# A minibinder against the N-terminal strands of YtkD

The binder covered a surface of the Cytobacillus nucleoside triphosphatase YtkD formed mainly by the enzyme's N-terminal strands and the turn between them, with a neighbouring strand, loop and helix at its margins. All structures and outcomes described here were computational predictions, not laboratory measurements.

Target sequence: MEYFIDQNGNRVALSFNEEGFEMEPRHVLVLCKKGDDWLLTNHKERGWEFPGGKAEEGEDIYTAAKREVKEETGAVLSSIEHIGTYQVMEKHRSFIKAIMFAEVDYLQKVDHYFETDGPKWVAINQLMREIHQPNYSFIMKDRVVERSVAYLQNRLK

Starting design, a 66-residue minibinder: DDAADDAAFERVLARALRELDGYGPDVDDFDFRAAYRLMRAAGLSERNQQRFLRIVFQRVDELQAQ

Predicted complex (target, then binder):
């Protein structure tokens, strides 16, 4: 279990071993890649970020991850894995997010990207240098993304 | 060195715990960003930062249960 404070002042607990969480995750954050590139989406309000969102009623996190990625990027996934979980403890609520790792099969043309202005590819070795730019979402700038990328890079070596 | 790191940890932790205890069950009003900045300014090792946060989070849970 790793601990930190996010930039909104909330307590966060993060685990890659799925330990210590009493409730099932109802949100997803999906680290999508193809070859040596990460797939991001441009959220209309937040900026560039990994795809994600809340699971709908009765929807499991794998289905939610596939849906959110398709909606926000047009990507069709060849594989998806639940690699970690984190809890954000806000003043009046707490929610639990699944960290999903996905391989992209291809990008499908879509009519619109809903909450986003569509995707881009970022080279795997460039992402951590780019996330501090003002046009990147605050979500990308906290330790969840840093730790998740490091975890995956250590696995893929 | 590890002894200096542990001494800074003990000092910063004692301060944070004293401030938290002053809030009691109203700990949700505590400024976690301020505590985080104090911890970071102390230059703690990653290990002692994680110990600090774990202990502080546990204390928050205890206070909320009162």
């Amino acid at each position: 279990m790793e601990y930190f404070i996010d930039q909104n002042g909330n307590r966060v607990a993060l685990s890659f071993n799925e330990e210590g969480f009493e409730m099932e995750p109802r949100h997803v954050l999906v680290l999508c890649k193809k070859g040596d590139d990460w797939l991001l989406t441009n959220h209309k309000e937040r900026g560039w970020e990994f795809p994600g969102g809340k699971a709908e009623e009765g929807e499991d996190i794998y289905t939610a991850a596939k849906r959110e990625v398709k909606e926000e990027t047009g990507a069709v996934l060849s594989s998806i894995e639940h690699i970690g979980t984190y809890q954000v403890m806000e003043k009046h609520r707490s929610f639990i997010k699944a960290i999903m790792f996905a391989e992209v099969d291809y990008l499908q043309k879509v009519d619109h990207y809903f909450e986003t202005d569509g995707p881009k590819w970022v080279a795997i070795n460039q992402l951590m240098r780019e996330i501090h730019q003002p046009n990147y979402s605050f979500i990308m700038k906290d330790r969840v993304v840093e730790r998740s990328v490091a975890y995956l890079q250590n696995r893929l070596k | 060195d590890d002894a200096a790191d542990d001494a800074a940890f003990e000092r910063v932790l004692a301060r944070a715990l004293r401030e938290l205890d002053g809030y009691g069950p109203d700990v949700d009003d505590f400024d976690f960003r301020a505590a985080y900045r104090l911890m970071r300014a102390a230059g703690l090792s990653e290990r002692n930062q994680q110990r600090f946060l774990r202990i502080v989070f546990q204390r928050v849970d205890e206070l909320q249960a009162q």

Helices 2 and 3 of the binder lay over the target's Tyr3, Ile5 and Arg11, and a binder loop approached the target's Lys91. Each mutant was made from the running best, initially the starting design, and compared with it. Mutations always refer to the binder.

## The binder's N-terminus and the Lys91 edge

Asp1→Asn was predicted to be tolerated, with no appreciable change, and was not retained. Neither residue made lasting contact with the target, so removing this terminal charge had little to act on.

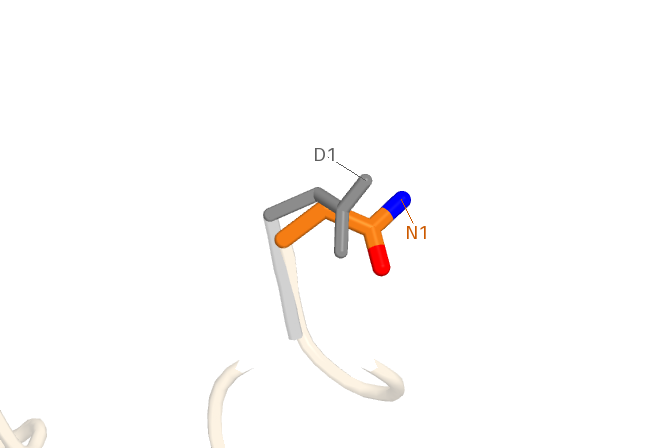
Asp1→Asn, with no target residue near enough to draw; in the close-ups, old side chains are gray, new ones orange and target residues blue. The close-ups each come from a single predicted structure, whose polar contacts are dashed; the text goes by what most predictions agree on, which may be fewer bonds.

Asp28→Glu left predicted affinity about the same, and Asp28 stayed. The longer acidic side chain rested against the target's Lys91 from the binder loop, as the original had.

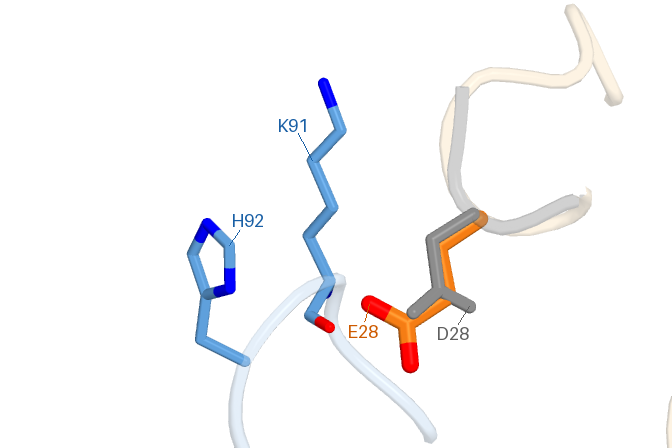
Asp28→Glu beside the target's Lys91 and His92.

Asp29→Trp/Phe57→Val was predicted to be severely damaging and was discarded. Asp29, in the loop, had formed a salt bridge with the target's Lys91, while Phe57, in helix 3, had nestled among the target's Tyr3, Ile5, Arg11, Val12 and Met89. The mutant could not be placed reliably on the target. It had lost both a charge pair and a large nonpolar surface, and this result alone could not separate their effects.

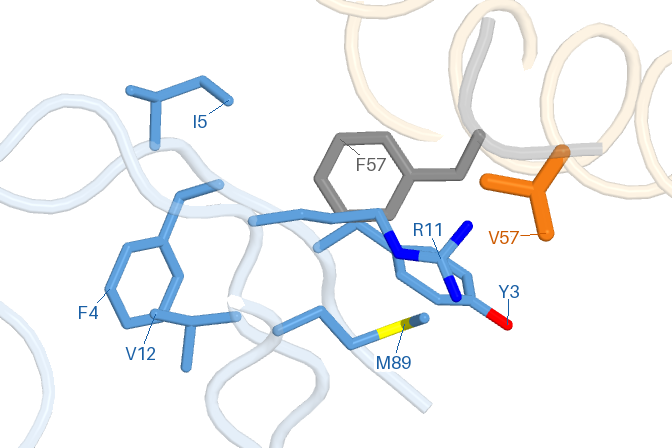
Phe57→Val among the target's Tyr3, Ile5, Arg11, Val12 and Met89.

## Helices 2 and 3 over the strands

With Arg33→Asp/Tyr36→Phe, the modelled interface deteriorated sharply, and the pair was dropped. In helix 2, Arg33 had hydrogen-bonded to the backbone of the target's Gln7 and lain against Asn8 and Gly9, while Tyr36 had touched the target's Ile5. No dependable binding mode remained. A new negative charge near the target's Asp6, the missing tyrosine hydroxyl, or both might have been responsible.

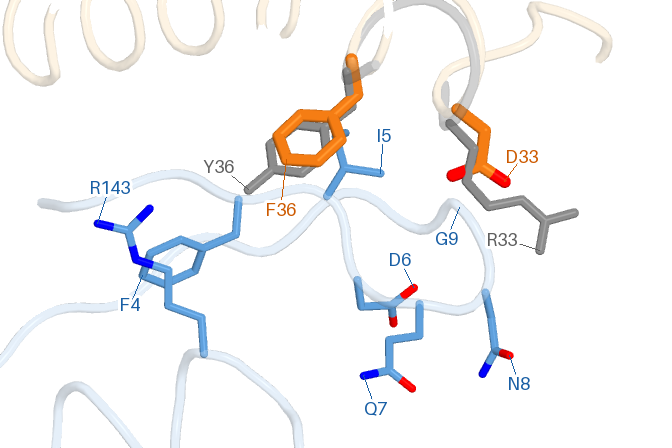
Arg33→Asp/Tyr36→Phe near the target's Ile5, Asp6, Gln7, Asn8 and Gly9.

Leu53→Met was predicted to weaken binding and was not kept. Leucine in helix 3 had contacted the target's Tyr3, whereas methionine reached Phe4 and Ile5 as well. The wider contact did not explain the loss, although a flexible chain may have been costlier to hold in place than a compact, branched one.

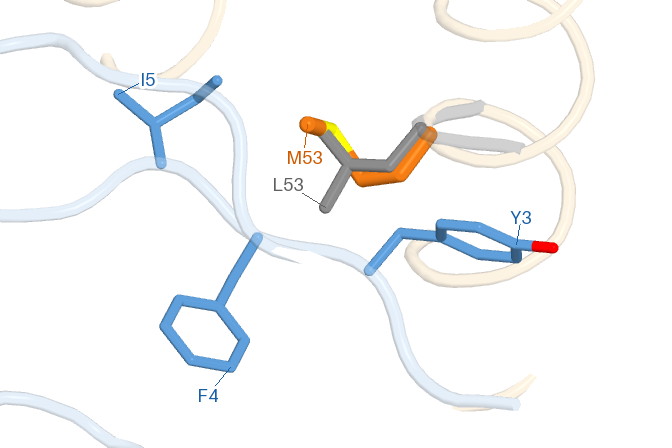
Leu53→Met against the target's Tyr3, Phe4 and Ile5.

Predicted affinity was much lower for Phe57→Met, which was also rejected. The contacts of the ring, spanning the target from Tyr3 to Met89, gave way to an uncertain placement of the binder. Methionine is nonpolar too, so the site probably needed the broad, rigid shape of phenylalanine. A similar shortfall would be expected of the smaller valine.

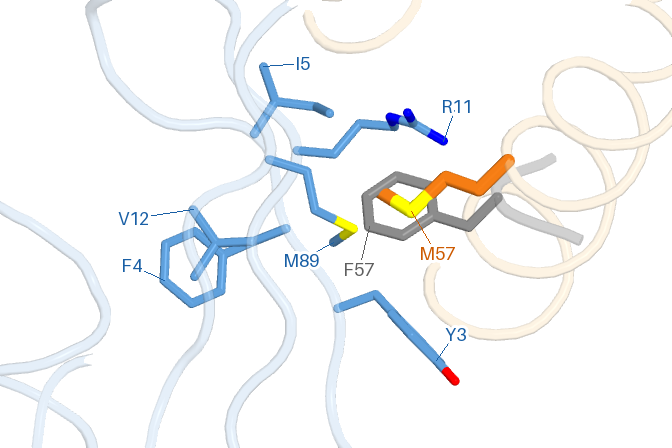
Phe57→Met among the target's Tyr3, Ile5, Arg11, Val12 and Met89.

Arg33→Ile was predicted to be neutral, leaving the running best unchanged. Isoleucine still touched the target's Gly9 but gave up the Asn8 contact and the hydrogen bond to the Gln7 backbone. That bond therefore seemed dispensable, and its loss was unlikely by itself to explain the earlier result with Asp33.

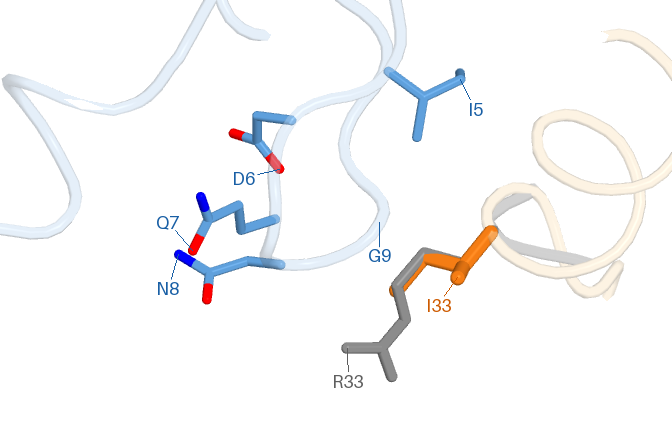
Arg33→Ile beside the target's Gln7, Asn8 and Gly9.

## Lys91 and the strand around Ile5

Asp29→Trp on its own was predicted to be damaging and was set aside. The salt bridge to the target's Lys91 disappeared, and the indole ring only grazed the lysine. The penalty was smaller than for Asp29→Trp/Phe57→Val, suggesting that valine had added to the loss in that mutant.

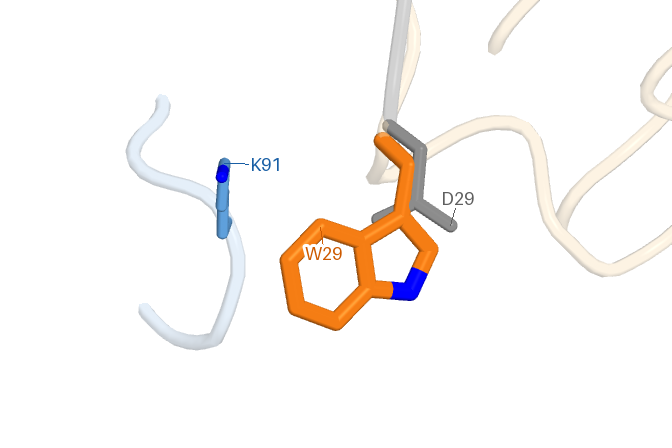
Asp29→Trp next to the target's Lys91.

The modelled interface deteriorated with Asp29→Asn/Tyr36→Phe, and neither mutation was carried forward. Asparagine reduced the salt bridge with the target's Lys91 to a hydrogen bond. Phenylalanine kept the contact with the target's Ile5, but the binder's Gln50 no longer touched the target's Glu2. The result was consistent with a preference for negative charge at position 29, though the change at 36 might also have contributed.

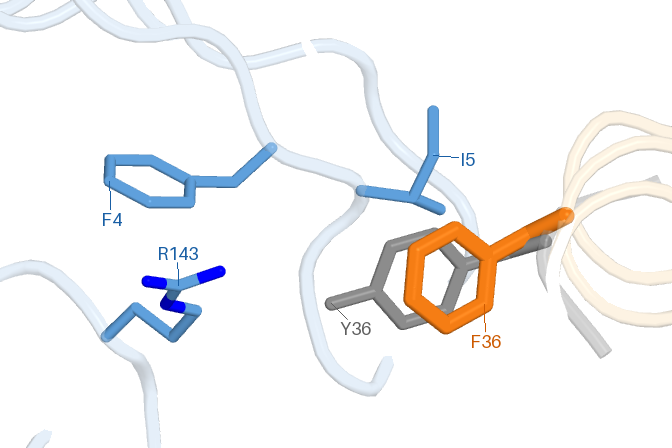
Tyr36→Phe near the target's Phe4, Ile5 and Arg143.

Tyr36→Arg was predicted to strengthen binding, and this mutant became the running best. Tyrosine had simply lain against the target's Ile5; arginine preserved that contact and added hydrogen bonds to the backbone of Ile5 and Asp6. Its long stem and guanidinium tip plausibly suited a strand offering both a nonpolar side chain and exposed carbonyls, which phenylalanine could not hydrogen-bond to. Elsewhere, the binder's Leu53 gained contact with Ile5, and its Arg33 lost the bond to the target's Gln7.

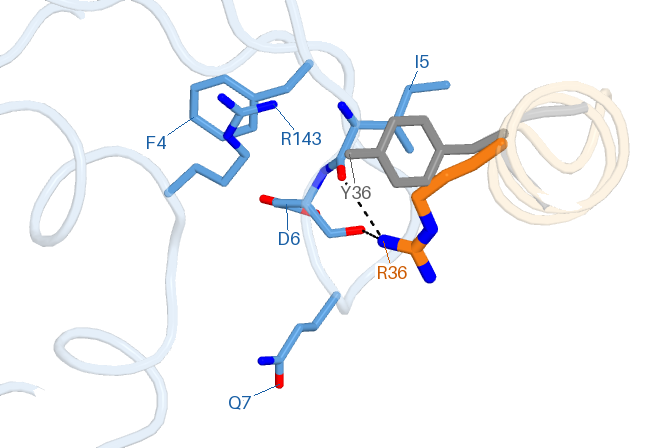
Tyr36→Arg alongside the target's Phe4, Ile5, Asp6 and Gln7.

## The Tyr3 and Arg11 flanks and outlying positions

Ala16→Val/Arg54→Lys was predicted to be advantageous, and both mutations joined Arg36 in the new running best. Position 16, in helix 1, stayed clear of the target, while lysine in helix 3 leaned on the target's Tyr3 as arginine had. The contacts thus offered no explanation. Valine might have firmed up the binder's fold, or lysine might have fitted the ring better, but neither was tested alone.

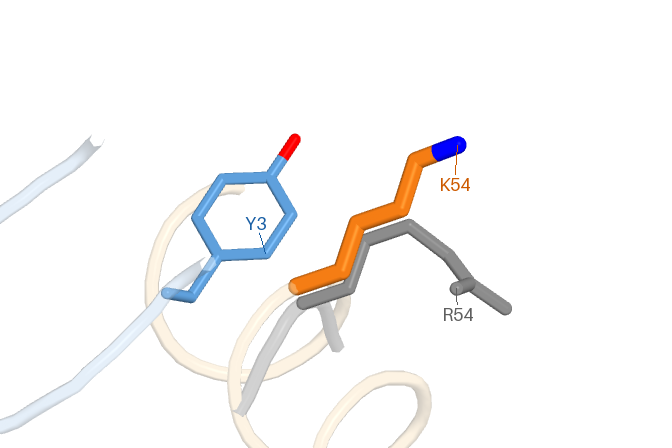
Arg54→Lys beside the target's Tyr3.

On this background, Asp1→Asn again made no real difference to predicted affinity and was not adopted. The terminus formed no persistent target contact with either side chain.

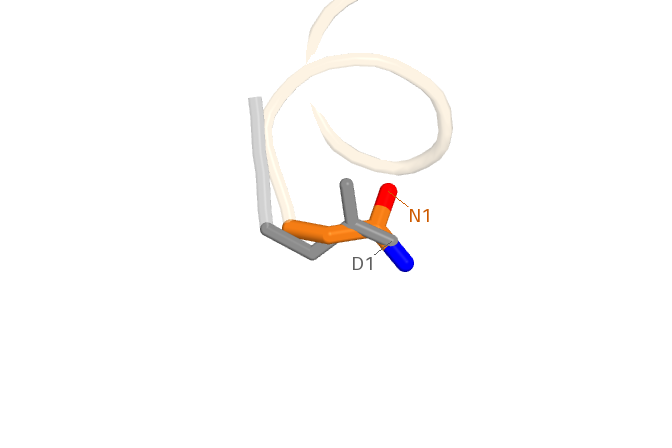
Asp1→Asn, with no target residue close enough to be shown.

Phe57→Tyr/Val60→Leu was predicted to weaken binding greatly and was discarded. Phe57 had occupied its largely nonpolar site, with Val60, a helical turn away, against the target's Arg11; the mutant had no well-defined position on the target. Burying a hydroxyl or crowding Arg11 with a larger side chain could each have been at fault.

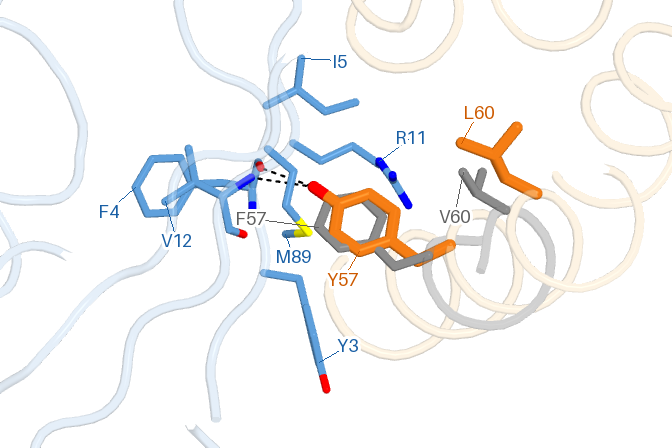
Phe57→Tyr/Val60→Leu near the target's Tyr3, Ile5, Arg11, Val12 and Met89.

Asp28→His was predicted to be tolerated without gain, so the running best stood. Aspartate by then only brushed the target's Lys91, and histidine made fuller contact. Together with the glutamate result, this suggested that neither charge nor closer packing mattered much at position 28.

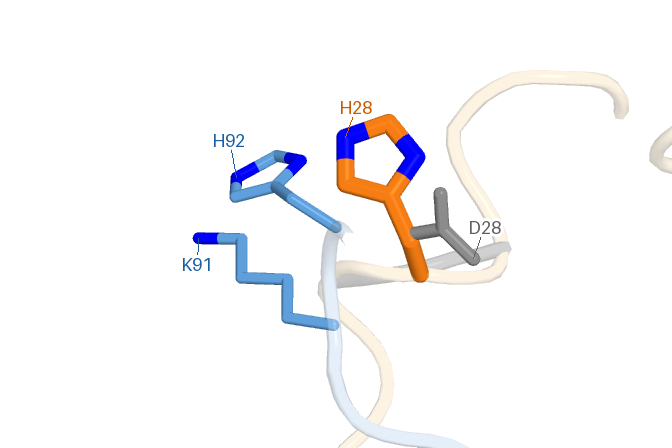
Asp28→His beside the target's Lys91 and His92.

For Phe32→Pro/Gln50→Glu, predicted affinity was far lower, and the pair was rejected. Phe32 in helix 2 had rested on the target's Ile5 and Arg11, and Gln50 in helix 3 had hydrogen-bonded to the backbone of the target's Tyr3. The model could no longer dock the binder with confidence. Proline removed an aromatic ring and might have distorted the helix, while glutamate put a charge where an amide had been.

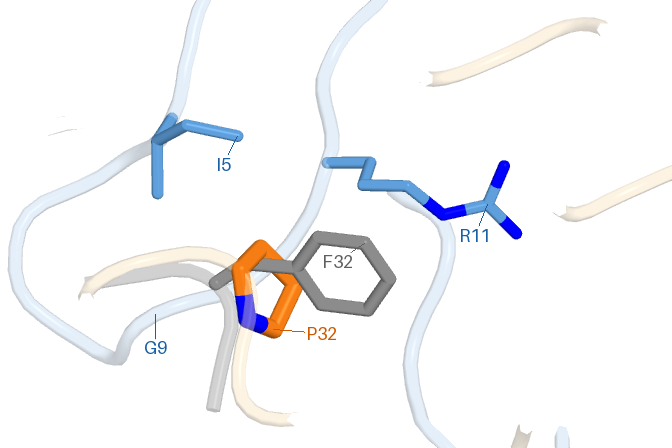
Phe32→Pro near the target's Ile5, Gly9 and Arg11.

The modelled interface was essentially unchanged by Gln64→Glu, which was not retained. Both side chains, near the end of helix 3, only skimmed the target's Arg11. The added charge was apparently too peripheral to form a useful salt bridge.

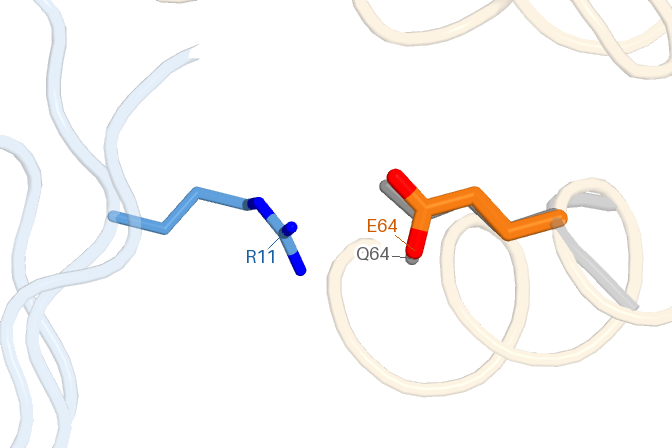
Gln64→Glu near the target's Arg11.

Gln50→Glu alone was predicted to be severely damaging and was dropped. The hydrogen bond to the backbone of the target's Tyr3 vanished, and glutamate found no stable contact in its place. Unlike glutamine, a carboxylate cannot donate a hydrogen bond, and it may also have been repelled by the target's Glu2. This mutation could by itself account for the result with Phe32→Pro/Gln50→Glu, leaving the effect of proline unresolved.

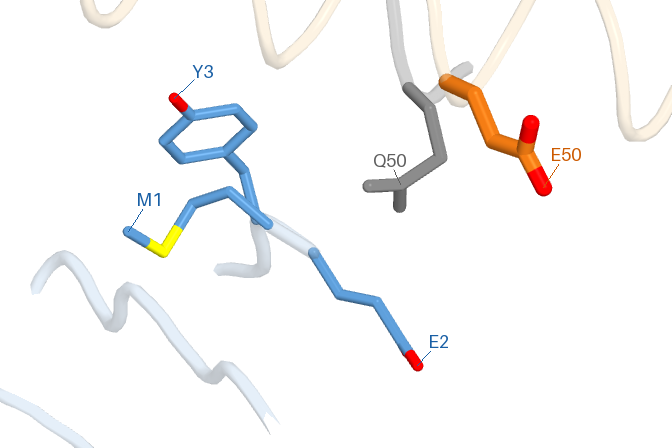
Gln50→Glu beside the target's Met1, Glu2 and Tyr3.

Arg47→Glu was predicted to be neutral and was not kept. Although it reversed a charge just a turn from Gln50 in helix 3, neither side chain engaged the target consistently.

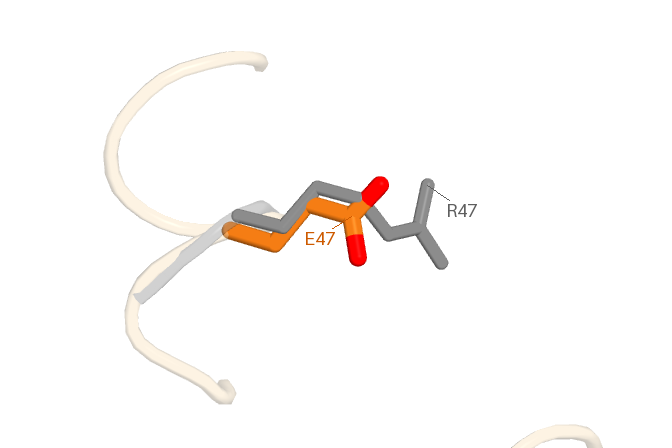
Arg47→Glu, with no target residue within drawing range.

## The interface as a whole

The best design carried Ala16→Val/Tyr36→Arg/Arg54→Lys. Its interface was modelled with confidence, and its predicted affinity was much higher than that of the starting design.

Final design: DDAADDAAFERVLARVLRELDGYGPDVDDFDFRAARRLMRAAGLSERNQQRFLKIVFQRVDELQAQ

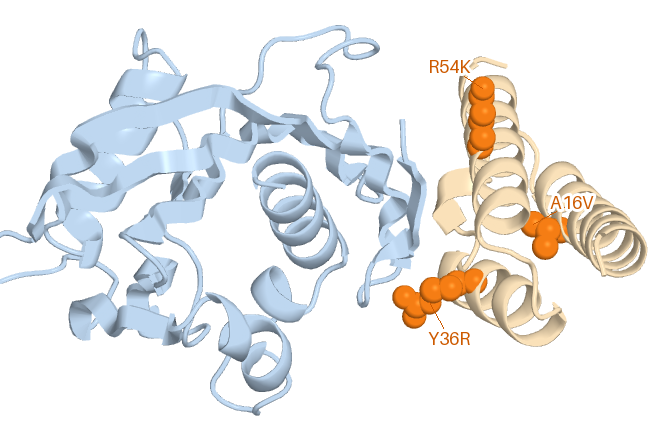
The whole final complex, with the target pale blue, the binder pale orange and the side chains that differ from the start as orange spheres.

The predictions favored a binder that combined close nonpolar packing with hydrogen bonds to the backbone of the target's first strand. Phenylalanine at binder position 57 filled the site among the target's Tyr3, Ile5, Arg11, Val12 and Met89, and leucine was preferred to methionine at 53. Glutamine at 50 and arginine at 36 supplied the backbone bonds, and aspartate at 29 paired with the target's Lys91. Val16 and Lys54 were favored only as a pair.

The binder's Phe32 and Val60 also contacted the target, and its Glu46 and Asp61 formed salt bridges with the target's Arg143 and Arg11, respectively, but none was varied alone. Binder positions 1, 28, 47 and 64 accepted the replacements tried, and 33 accepted isoleucine. Above all, the predictions argued against giving up the phenylalanine at 57, placing an acid at 50, or removing the negative charge at 29.